The target is a bacterial GYD domain-containing protein: MPAFITLVNFTDQGARSIKDSPERFEAYKALAEGLGVTVKSVHWTQGPYDLVLITEGPEEGAMLSALKMAQLGNVRTQTMRGYSASEMRGFVKKLG

The starting binder is an antibody Fv, numbered sequentially along each chain: VH: QVQLVQSGAEVKKPGASVKVSCKASGYTFTKYTIHWVRQAPGQGLEWMGYIYPEDGDTKYHQNFKDRVTMTRDTSISTAYMELSRLRSDDTAVYYCARALARSPRFLFLAYWGQGTTVTVSS VL: DIVMSQSPSSLSASVGDRVTITCKSSQSLYDSKFGMNFLAWYQQKPGKSPKLLIYWADNRKSGVPDRFSGSGSGTDFTLTISSLQPEDFATYYCQQAYDGATFGQGTKLEIK

In silico complex, binder last:
């Protein structure tokens, strides 16, 4: 399954309603699960980002869940396609 | 794979009680609500309530709250629904269903058992 | 209880047809805290358990064919099947998830 690491910042709207953030995450998680995307971990963070997600699932589901959350206006995201150590060993074998 | 396997058909007399089991597999049983929904012959779906297996907390629909008891046994990943003081109009198929999401606030029923027919007749 | 009313109660259609089913709730299902409408659609074939098709009004569950779509907001919701297939003949239920759960009475979709 494809993996994704998503770095999240709250918009002004999202920050003003910060008390809702844990419940908004649970709604996102339900949305994602219905699209075949599993949330592997979530952390609210200090520093340049406000929240970090690790997810696994089909690329279409990951994109759709991200777009649906973007429409709500509480977050801005940057997403990276991730590879496990096992997957990386597989690529290394193909280098010869 | 999420599976919910229910106990077999029951025939009861008015005034009796019935207890239906729902054995869950393929997920962490304690982390998702189990809902009970019934369907009388030729009729629609009627939500009865749910149990949250982690702490045993329940929510019952007002029409059933005086007669329904929902319990679970986390050691065998099984939920139970007991309906007492049965009437003939309790004849229905009773389904268990697991919520899509872990939060008990999001009542979308993603996985369903096969149903248990309960017949109440004198 | 939030009352859910479906229309029509039944309809006949042919393979390839576009079909719409409507659902009305007695109060708004929109929750501004989440920005979402707490409405689901289910399919049930005779002798089978219901199957979740759509959740939060317009989100198609994984594995559900693209021809199924949900729309609407507040109190008025629609399920659309864009090109009816033989396996789509079934009874369809809407369900509110705003306060407890309440199902509509169902819409039976029959082959013409």
């Amino acid at each position: 399954m494809p993996a994704f690491i998503t770095l999240v910042n709250f918009t002004d709207q999202g920050a003003r309603s910060i008390k809702d953030s844990p419940e908004r995450f649970e709604a996102y998680k339900a949305l994602a699960e219905g699209l075949g995307v599993t949330v592997k971990s979530v952390h609210w963070t200090q520093g340049p980002y406000d929240l970090v997600l690790i997810t696994e699932g089909p690329e279409e589901g990951a994109m759709l869940s991200a777009l649906k959350m973007a429409q709500l206006g509480n977050v801005r995201t940057q997403t990276m396609r991730g590879y496990s150590a096992s997957e990386m060993r597989g690529f290394v074998k193909k280098l010869g | 794979q999420v599976q919910l396997v229910q106990s077999g058909a029951e025939v009861k007399k008015p005034g009796a009680s019935v207890k239906v089991s729902c054995k869950a597999s393929g997920y962490t049983f304690t982390k998702y609500t189990i809902h009970w929904v019934r369907q009388a012959p030729g009729q629609g779906l009627e939500w009865m309530g749910y149990i949250y297996p982690e702490d045993g907390d329940t929510k019952y629909h007002q029409n059933f709250k005086d007669r329904v008891t929902m319990t679970r046994d986390t050691s065998i990943s099984t939920a139970y629904m007991e309906l007492s003081r049965l009437r003939s109009d309790d004849t229905a198929v009773y389904y268990c269903a697991r919520a899509l999401a872990r939060s008990p606030r999001f009542l979308f029923l993603a996985y369903w058992g096969q149903g248990t027919t309960v017949t109440v007749s004198s | 209880d939030i009352v859910m009313s479906q229309s029509p109660s039944s309809l006949s259609a042919s393979v390839g047809d576009r079909v719409t089913i409507t659902c009305k709730s007695s109060q708004s299902l929109y929750d501004s805290k989440f920005g979402m409408n707490f409405l689901a659609w289910y399919q049930q074939k005779p002798g089978k358990s219901p199957k979740l098709l759509i959740y939060w009004a317009d989100n198609r569950k994984s594995g559900v064919p693209d021809r199924f779509s949900g729309s609407g907001s507040g109190t008025d919701f629609t399920l659309t099947i864009s090109s009816l297939q033989p396996e789509d003949f079934a009874t369809y239920y809407c369900q509110q998830a705003y306060d407890g759960a309440t199902f509509g009475q169902g819409t039976k979709l029959e082959i013409k």

All structures and binding outcomes described here are computed predictions, not experimental measurements.

The first mutant changes G to K at light-chain position 35, where the CDR-L1 glycine only grazes target L72. It scores about level with the starting design, which remains the running best. The lysine packs against L72, but losses elsewhere, including the salt bridge from light-chain D58 to target K68, may offset this.

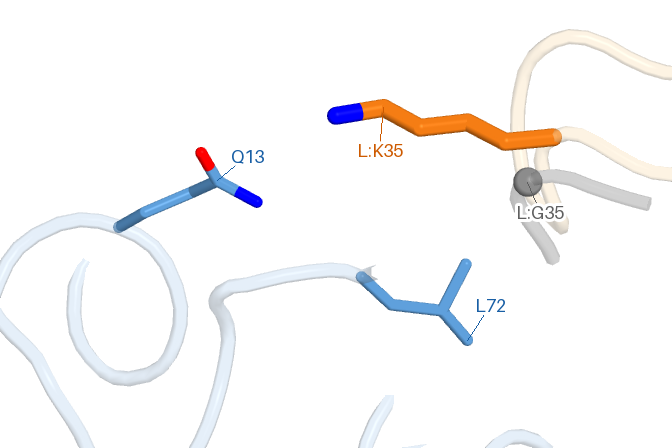
Light-chain G (gray) to K (orange) at position 35, with target Q13 and L72 in blue. In every panel, a dashed line is a polar contact in that particular model; the description keeps to bonds found in a majority of the models.

In CDR-H3, A to H at heavy-chain position 101 replaces a methyl group resting on target A30. Predicted binding is greatly reduced. The complex cannot be modelled with confidence, plausibly because a ring does not fit so close to the target helix.

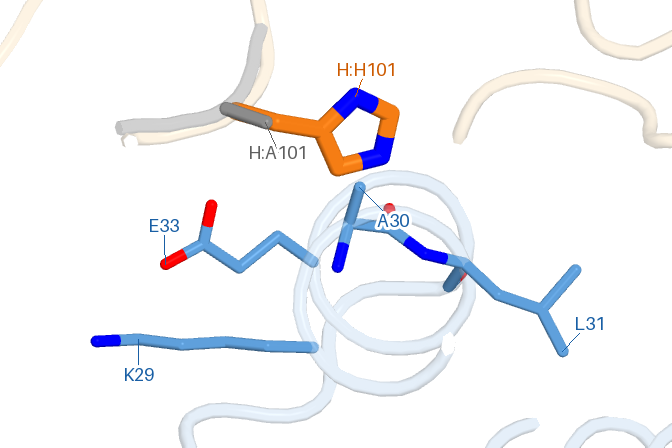
Heavy-chain A to H at position 101, superposed on the earlier pose, with target K29, A30, L31 and E33.

The edit Y to N at light-chain position 55 concerns a framework tyrosine that lies against target L31 and G34 and hydrogen-bonds to the L31 backbone. This mutant scores far below the running best. No reliable pose emerges, perhaps because a short amide cannot cover the same surface.

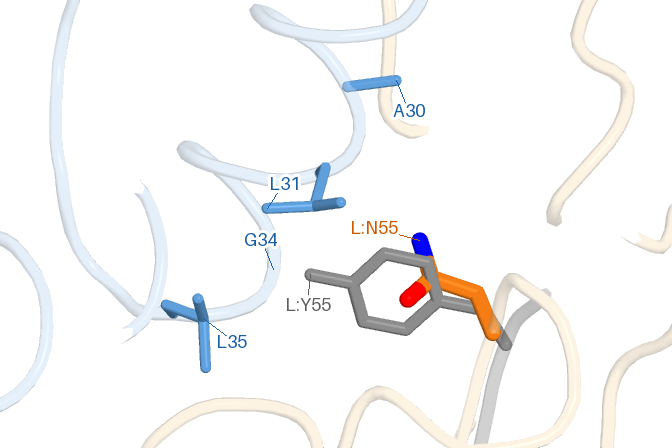
Light-chain Y to N at position 55, with target A30, L31, G34 and L35.

Changing R to E at heavy-chain position 105 reverses the charge of a residue salt-bridged to target E23. Predicted binding is essentially unchanged. The glutamate now sits near a like charge, and light-chain K33 also loses its bridge to E23, which suggests that these ion pairs contribute little.

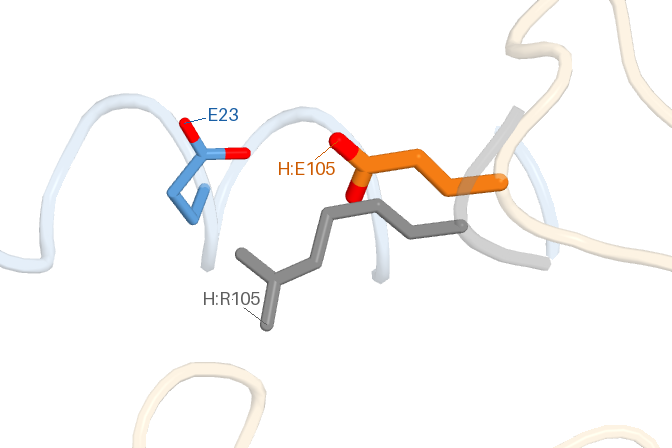
Heavy-chain R to E at position 105, with target E23.

The tyrosine covering target L31 and G34 is next edited from Y to D at light-chain position 55. Predicted binding is reduced. Aspartate makes no persistent contact, and neighboring residues lose packing on target L31, G34 and L35. This nonpolar patch probably suits a short, charged group poorly.

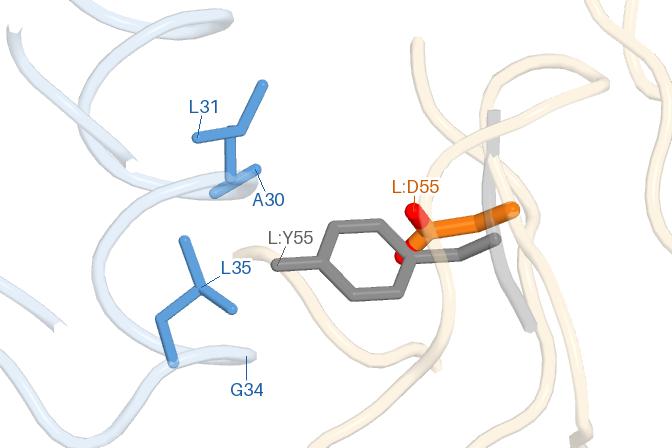
Light-chain Y to D at position 55, beside target A30, L31, G34 and L35.

Another mutant replaces the same ring and its hydrogen-bonding hydroxyl through Y to W at light-chain position 55. It scores on a par with the running best. Tryptophan lies on target A30 and L31 without the hydrogen bond, so aromatic bulk appears to be what asparagine and aspartate lack. Tyrosine is retained.

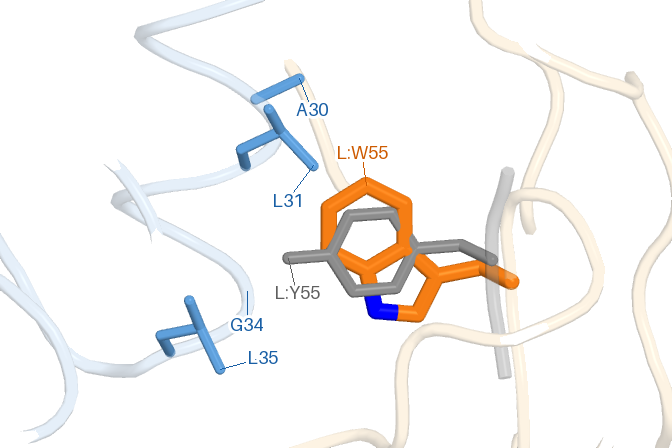
Light-chain Y to W at position 55, beside target A30, L31, G34 and L35.

In CDR-H1, Y to W at heavy-chain position 32 enlarges a residue in marginal contact with target E33. Predicted binding hardly moves. The tryptophan finds no stable partner, consistent with a peripheral position in this pose.

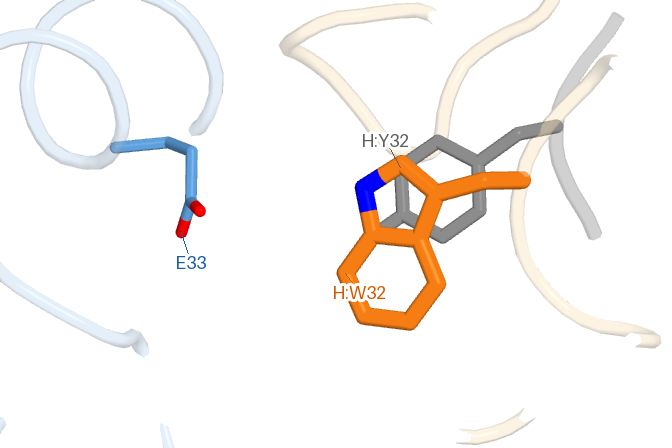
Heavy-chain Y to W at position 32, with target E33.

The edit F to Y at heavy-chain position 106 adds a hydroxyl to the CDR-H3 ring that sits on target E26 and A27. The mutant scores far below the running best. Its placement is uncertain, but the hydroxyl may be crowded, or buried without a partner.

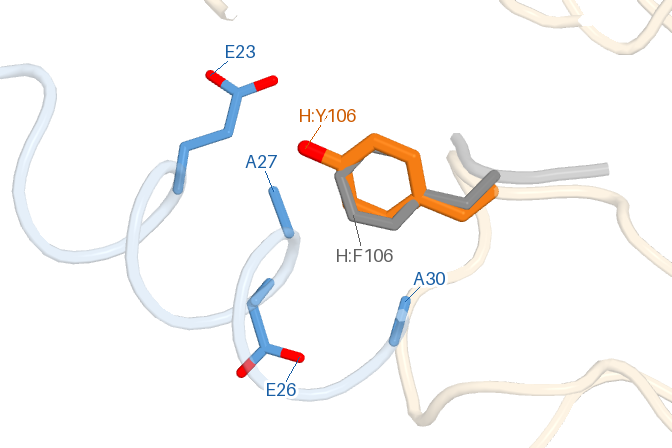
Heavy-chain F to Y at position 106, with target E23, E26, A27 and A30.

With F to S at light-chain position 34, the residue replaced is a ring packed against target E23 and A27. Predicted binding is reduced. Serine only skims the helix, and light-chain D31 now lies near the like-charged target E23. Lost packing is the likeliest cause.

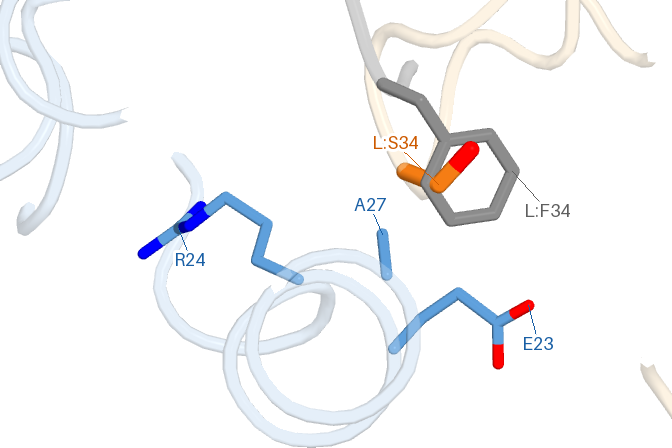
Light-chain F to S at position 34, with target E23, R24 and A27.

In CDR-L2, R to E at light-chain position 60 alters a residue that scarcely reaches target G34 and L35. Predicted binding is improved, and the mutant becomes the running best. Glutamate is equally peripheral, and light-chain D58 loses its salt bridge to target K68, so the contacts do not explain the gain.

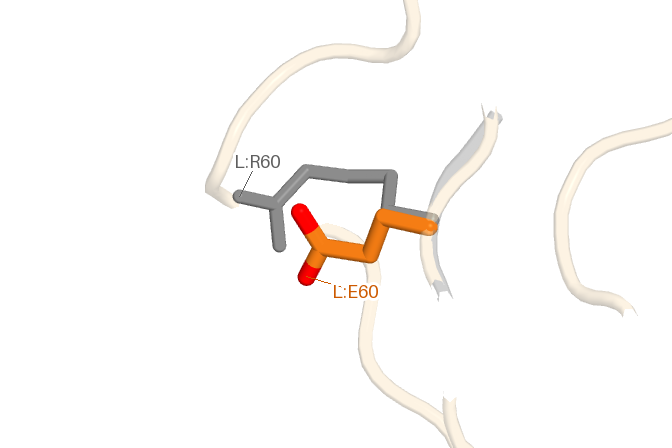
Light-chain R to E at position 60, with no target residue near enough to draw.

On this background, F to K at heavy-chain position 106 exchanges the ring on target E26 and A27 for a flexible cation. Predicted binding is sharply reduced. Despite the acidic residues nearby, lysine holds no lasting contact. Together with the tyrosine result, this points to a need for a closely fitting, nonpolar group.

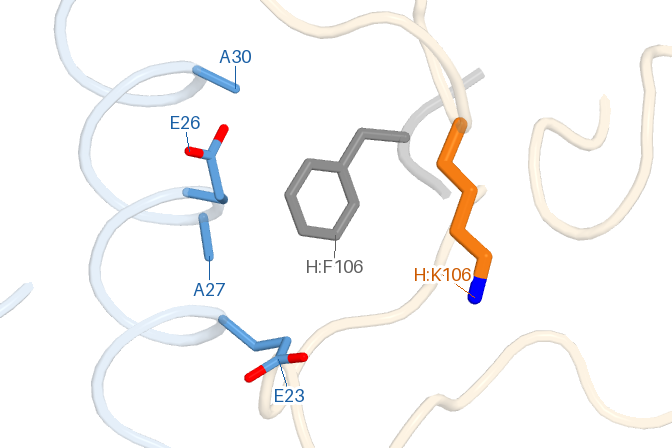
Heavy-chain F to K at position 106, with target E23, E26, A27 and A30.

The edit R to Q at heavy-chain position 102 replaces an arginine lying against target K29, itself positively charged. This mutant scores above the running best and succeeds it. Glutamine hydrogen-bonds to K29, and relief of charge repulsion probably contributes to the improvement.

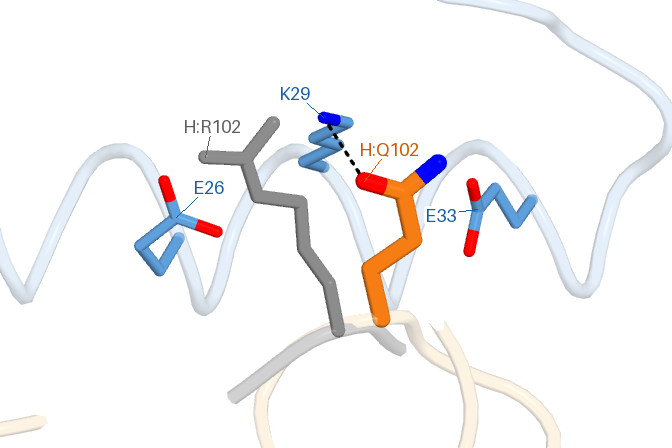
Heavy-chain R to Q at position 102, with target E26, K29 and E33.

Next comes N to T at light-chain position 59, where asparagine touches target L31 and K68 and hydrogen-bonds to the latter. Predicted binding is improved, and the edit is carried forward. Threonine keeps these contacts and adds target L35, while light-chain D58 regains its bridge to K68. Its methyl group plausibly suits the leucines as its hydroxyl serves the lysine.

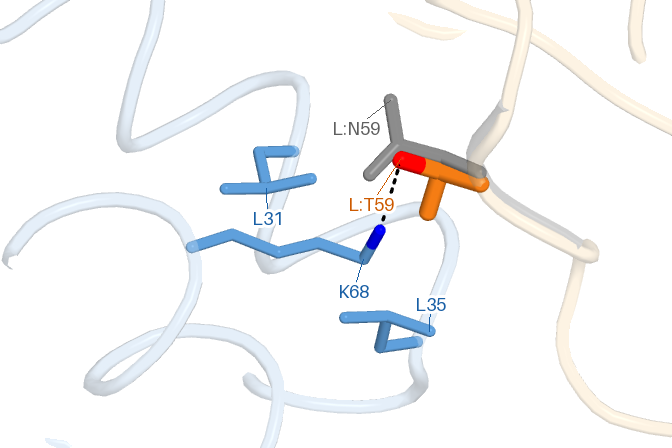
Light-chain N to T at position 59, with target L31, L35 and K68.

The edit G to E at light-chain position 35 revisits the glycine at the edge of target L72. Predicted binding is about the same, and glycine stays. The glutamate hydrogen-bonds to target N74, but light-chain T59 loses its bond to target K68, possibly an even trade.

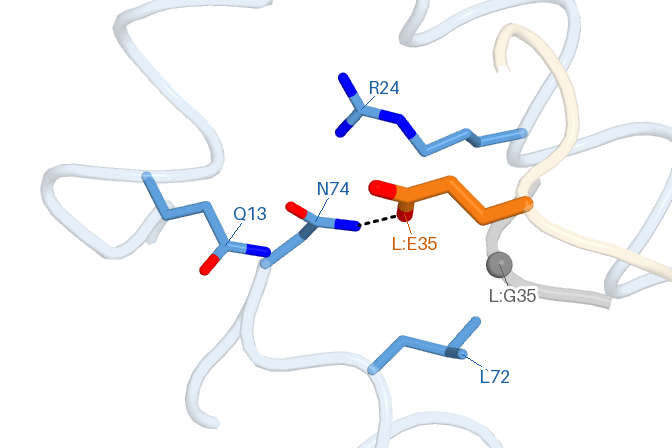
Light-chain G to E at position 35, with target Q13, R24, L72 and N74.

In CDR-H2, Y to N at heavy-chain position 52 replaces a ring with no sustained target contact. The mutant scores above the running best and takes its place. Asparagine likewise stays off the target, but heavy-chain K31 gains a backbone hydrogen bond to target K29, and heavy-chain Y32 settles against target K29 and E33. Heavy-chain Q102 loses its bond to K29, and light-chain W56 and T59 leave target L31. The benefit seems indirect, perhaps from letting CDR-H1 approach.

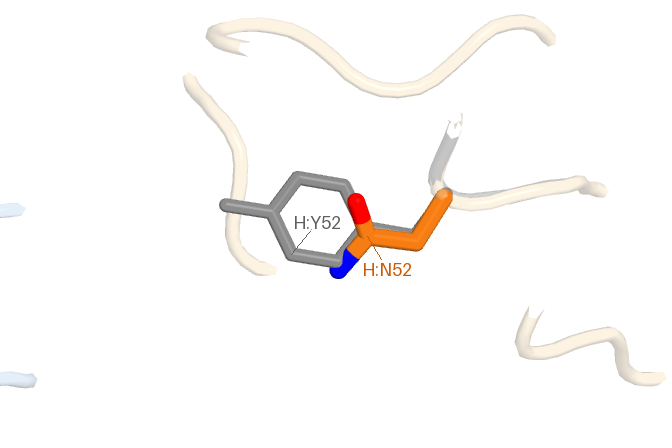
Heavy-chain Y to N at position 52, with the earlier binder superposed on the new pose and no target residue near enough to draw.

Changing M to L at light-chain position 36 puts a branched side chain where methionine leans on target K68. Predicted binding is reduced. Leucine meets target L72 instead, and heavy-chain F106 loses contact with target E23. Methionine's reach and flexibility may fit better here.

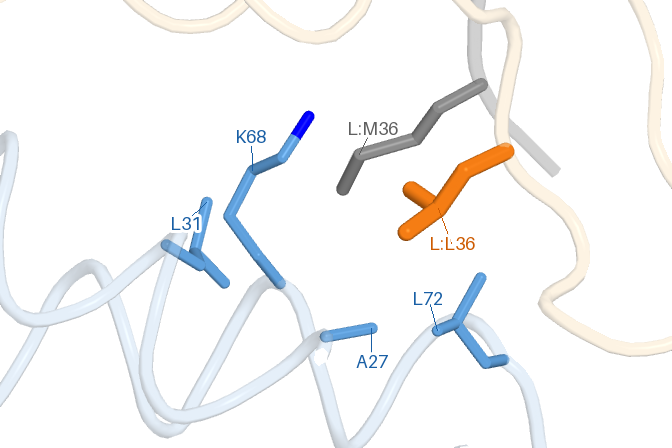
Light-chain M to L at position 36, with target A27, L31, K68 and L72.

The edit Y to F at heavy-chain position 32 removes the hydroxyl from a residue that now packs against target K29 and E33 and hydrogen-bonds to E33. The mutant scores about level with the running best and is not adopted. Phenylalanine preserves the packing, so the hydrogen bond appears dispensable.

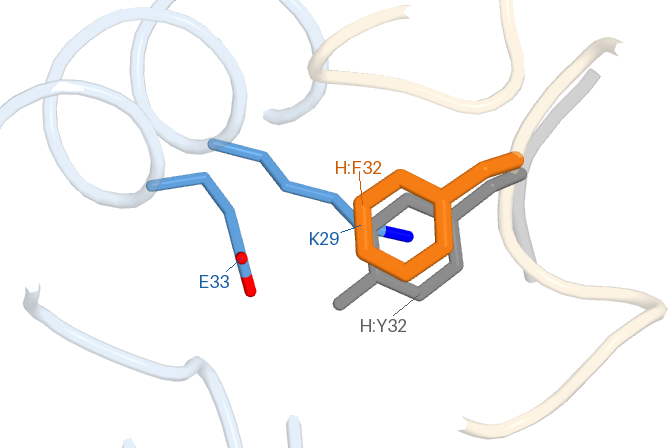
Heavy-chain Y to F at position 32, with target K29 and E33.

The best design overall combines light-chain E60 and T59 with heavy-chain Q102 and N52, and scores far above the start: VH: QVQLVQSGAEVKKPGASVKVSCKASGYTFTKYTIHWVRQAPGQGLEWMGYINPEDGDTKYHQNFKDRVTMTRDTSISTAYMELSRLRSDDTAVYYCARALAQSPRFLFLAYWGQGTTVTVSS VL: DIVMSQSPSSLSASVGDRVTITCKSSQSLYDSKFGMNFLAWYQQKPGKSPKLLIYWADTEKSGVPDRFSGSGSGTDFTLTISSLQPEDFATYYCQQAYDGATFGQGTKLEIK

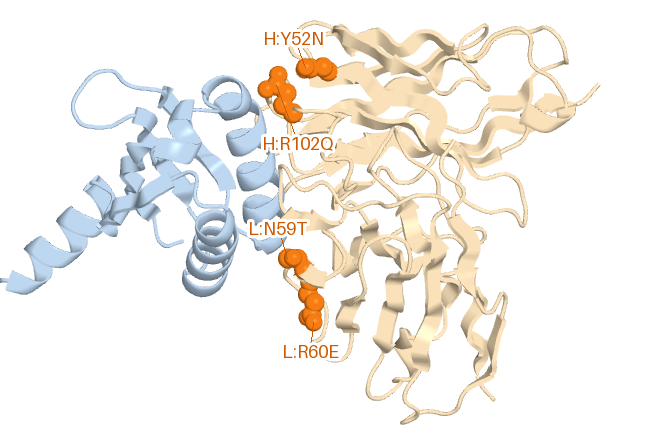
The final complex, with the target pale blue, the binder pale orange and side chains that differ from the start as orange spheres.

In this confidently modelled complex, the binder covers the target helix from D20 to L35 and reaches K68. The predictions favor aromatic rings along that helix: phenylalanine at heavy-chain position 106 and light-chain position 34 around target A27, and tyrosine or tryptophan at light-chain position 55 over target L31. They also favor a small residue at heavy-chain position 101, neutral glutamine at heavy-chain position 102 near target K29, and light-chain T59 and M36 beside target K68. Light-chain E60 and heavy-chain N52 are preferred despite little or no direct contact, while light-chain position 35 and heavy-chain positions 32 and 105 tolerate the edits tried.

For predicted binding, the changes to avoid are added bulk at heavy-chain position 101, a hydroxyl or positive charge at heavy-chain position 106, leucine at light-chain position 36, and small polar residues in place of the rings at light-chain positions 34 and 55.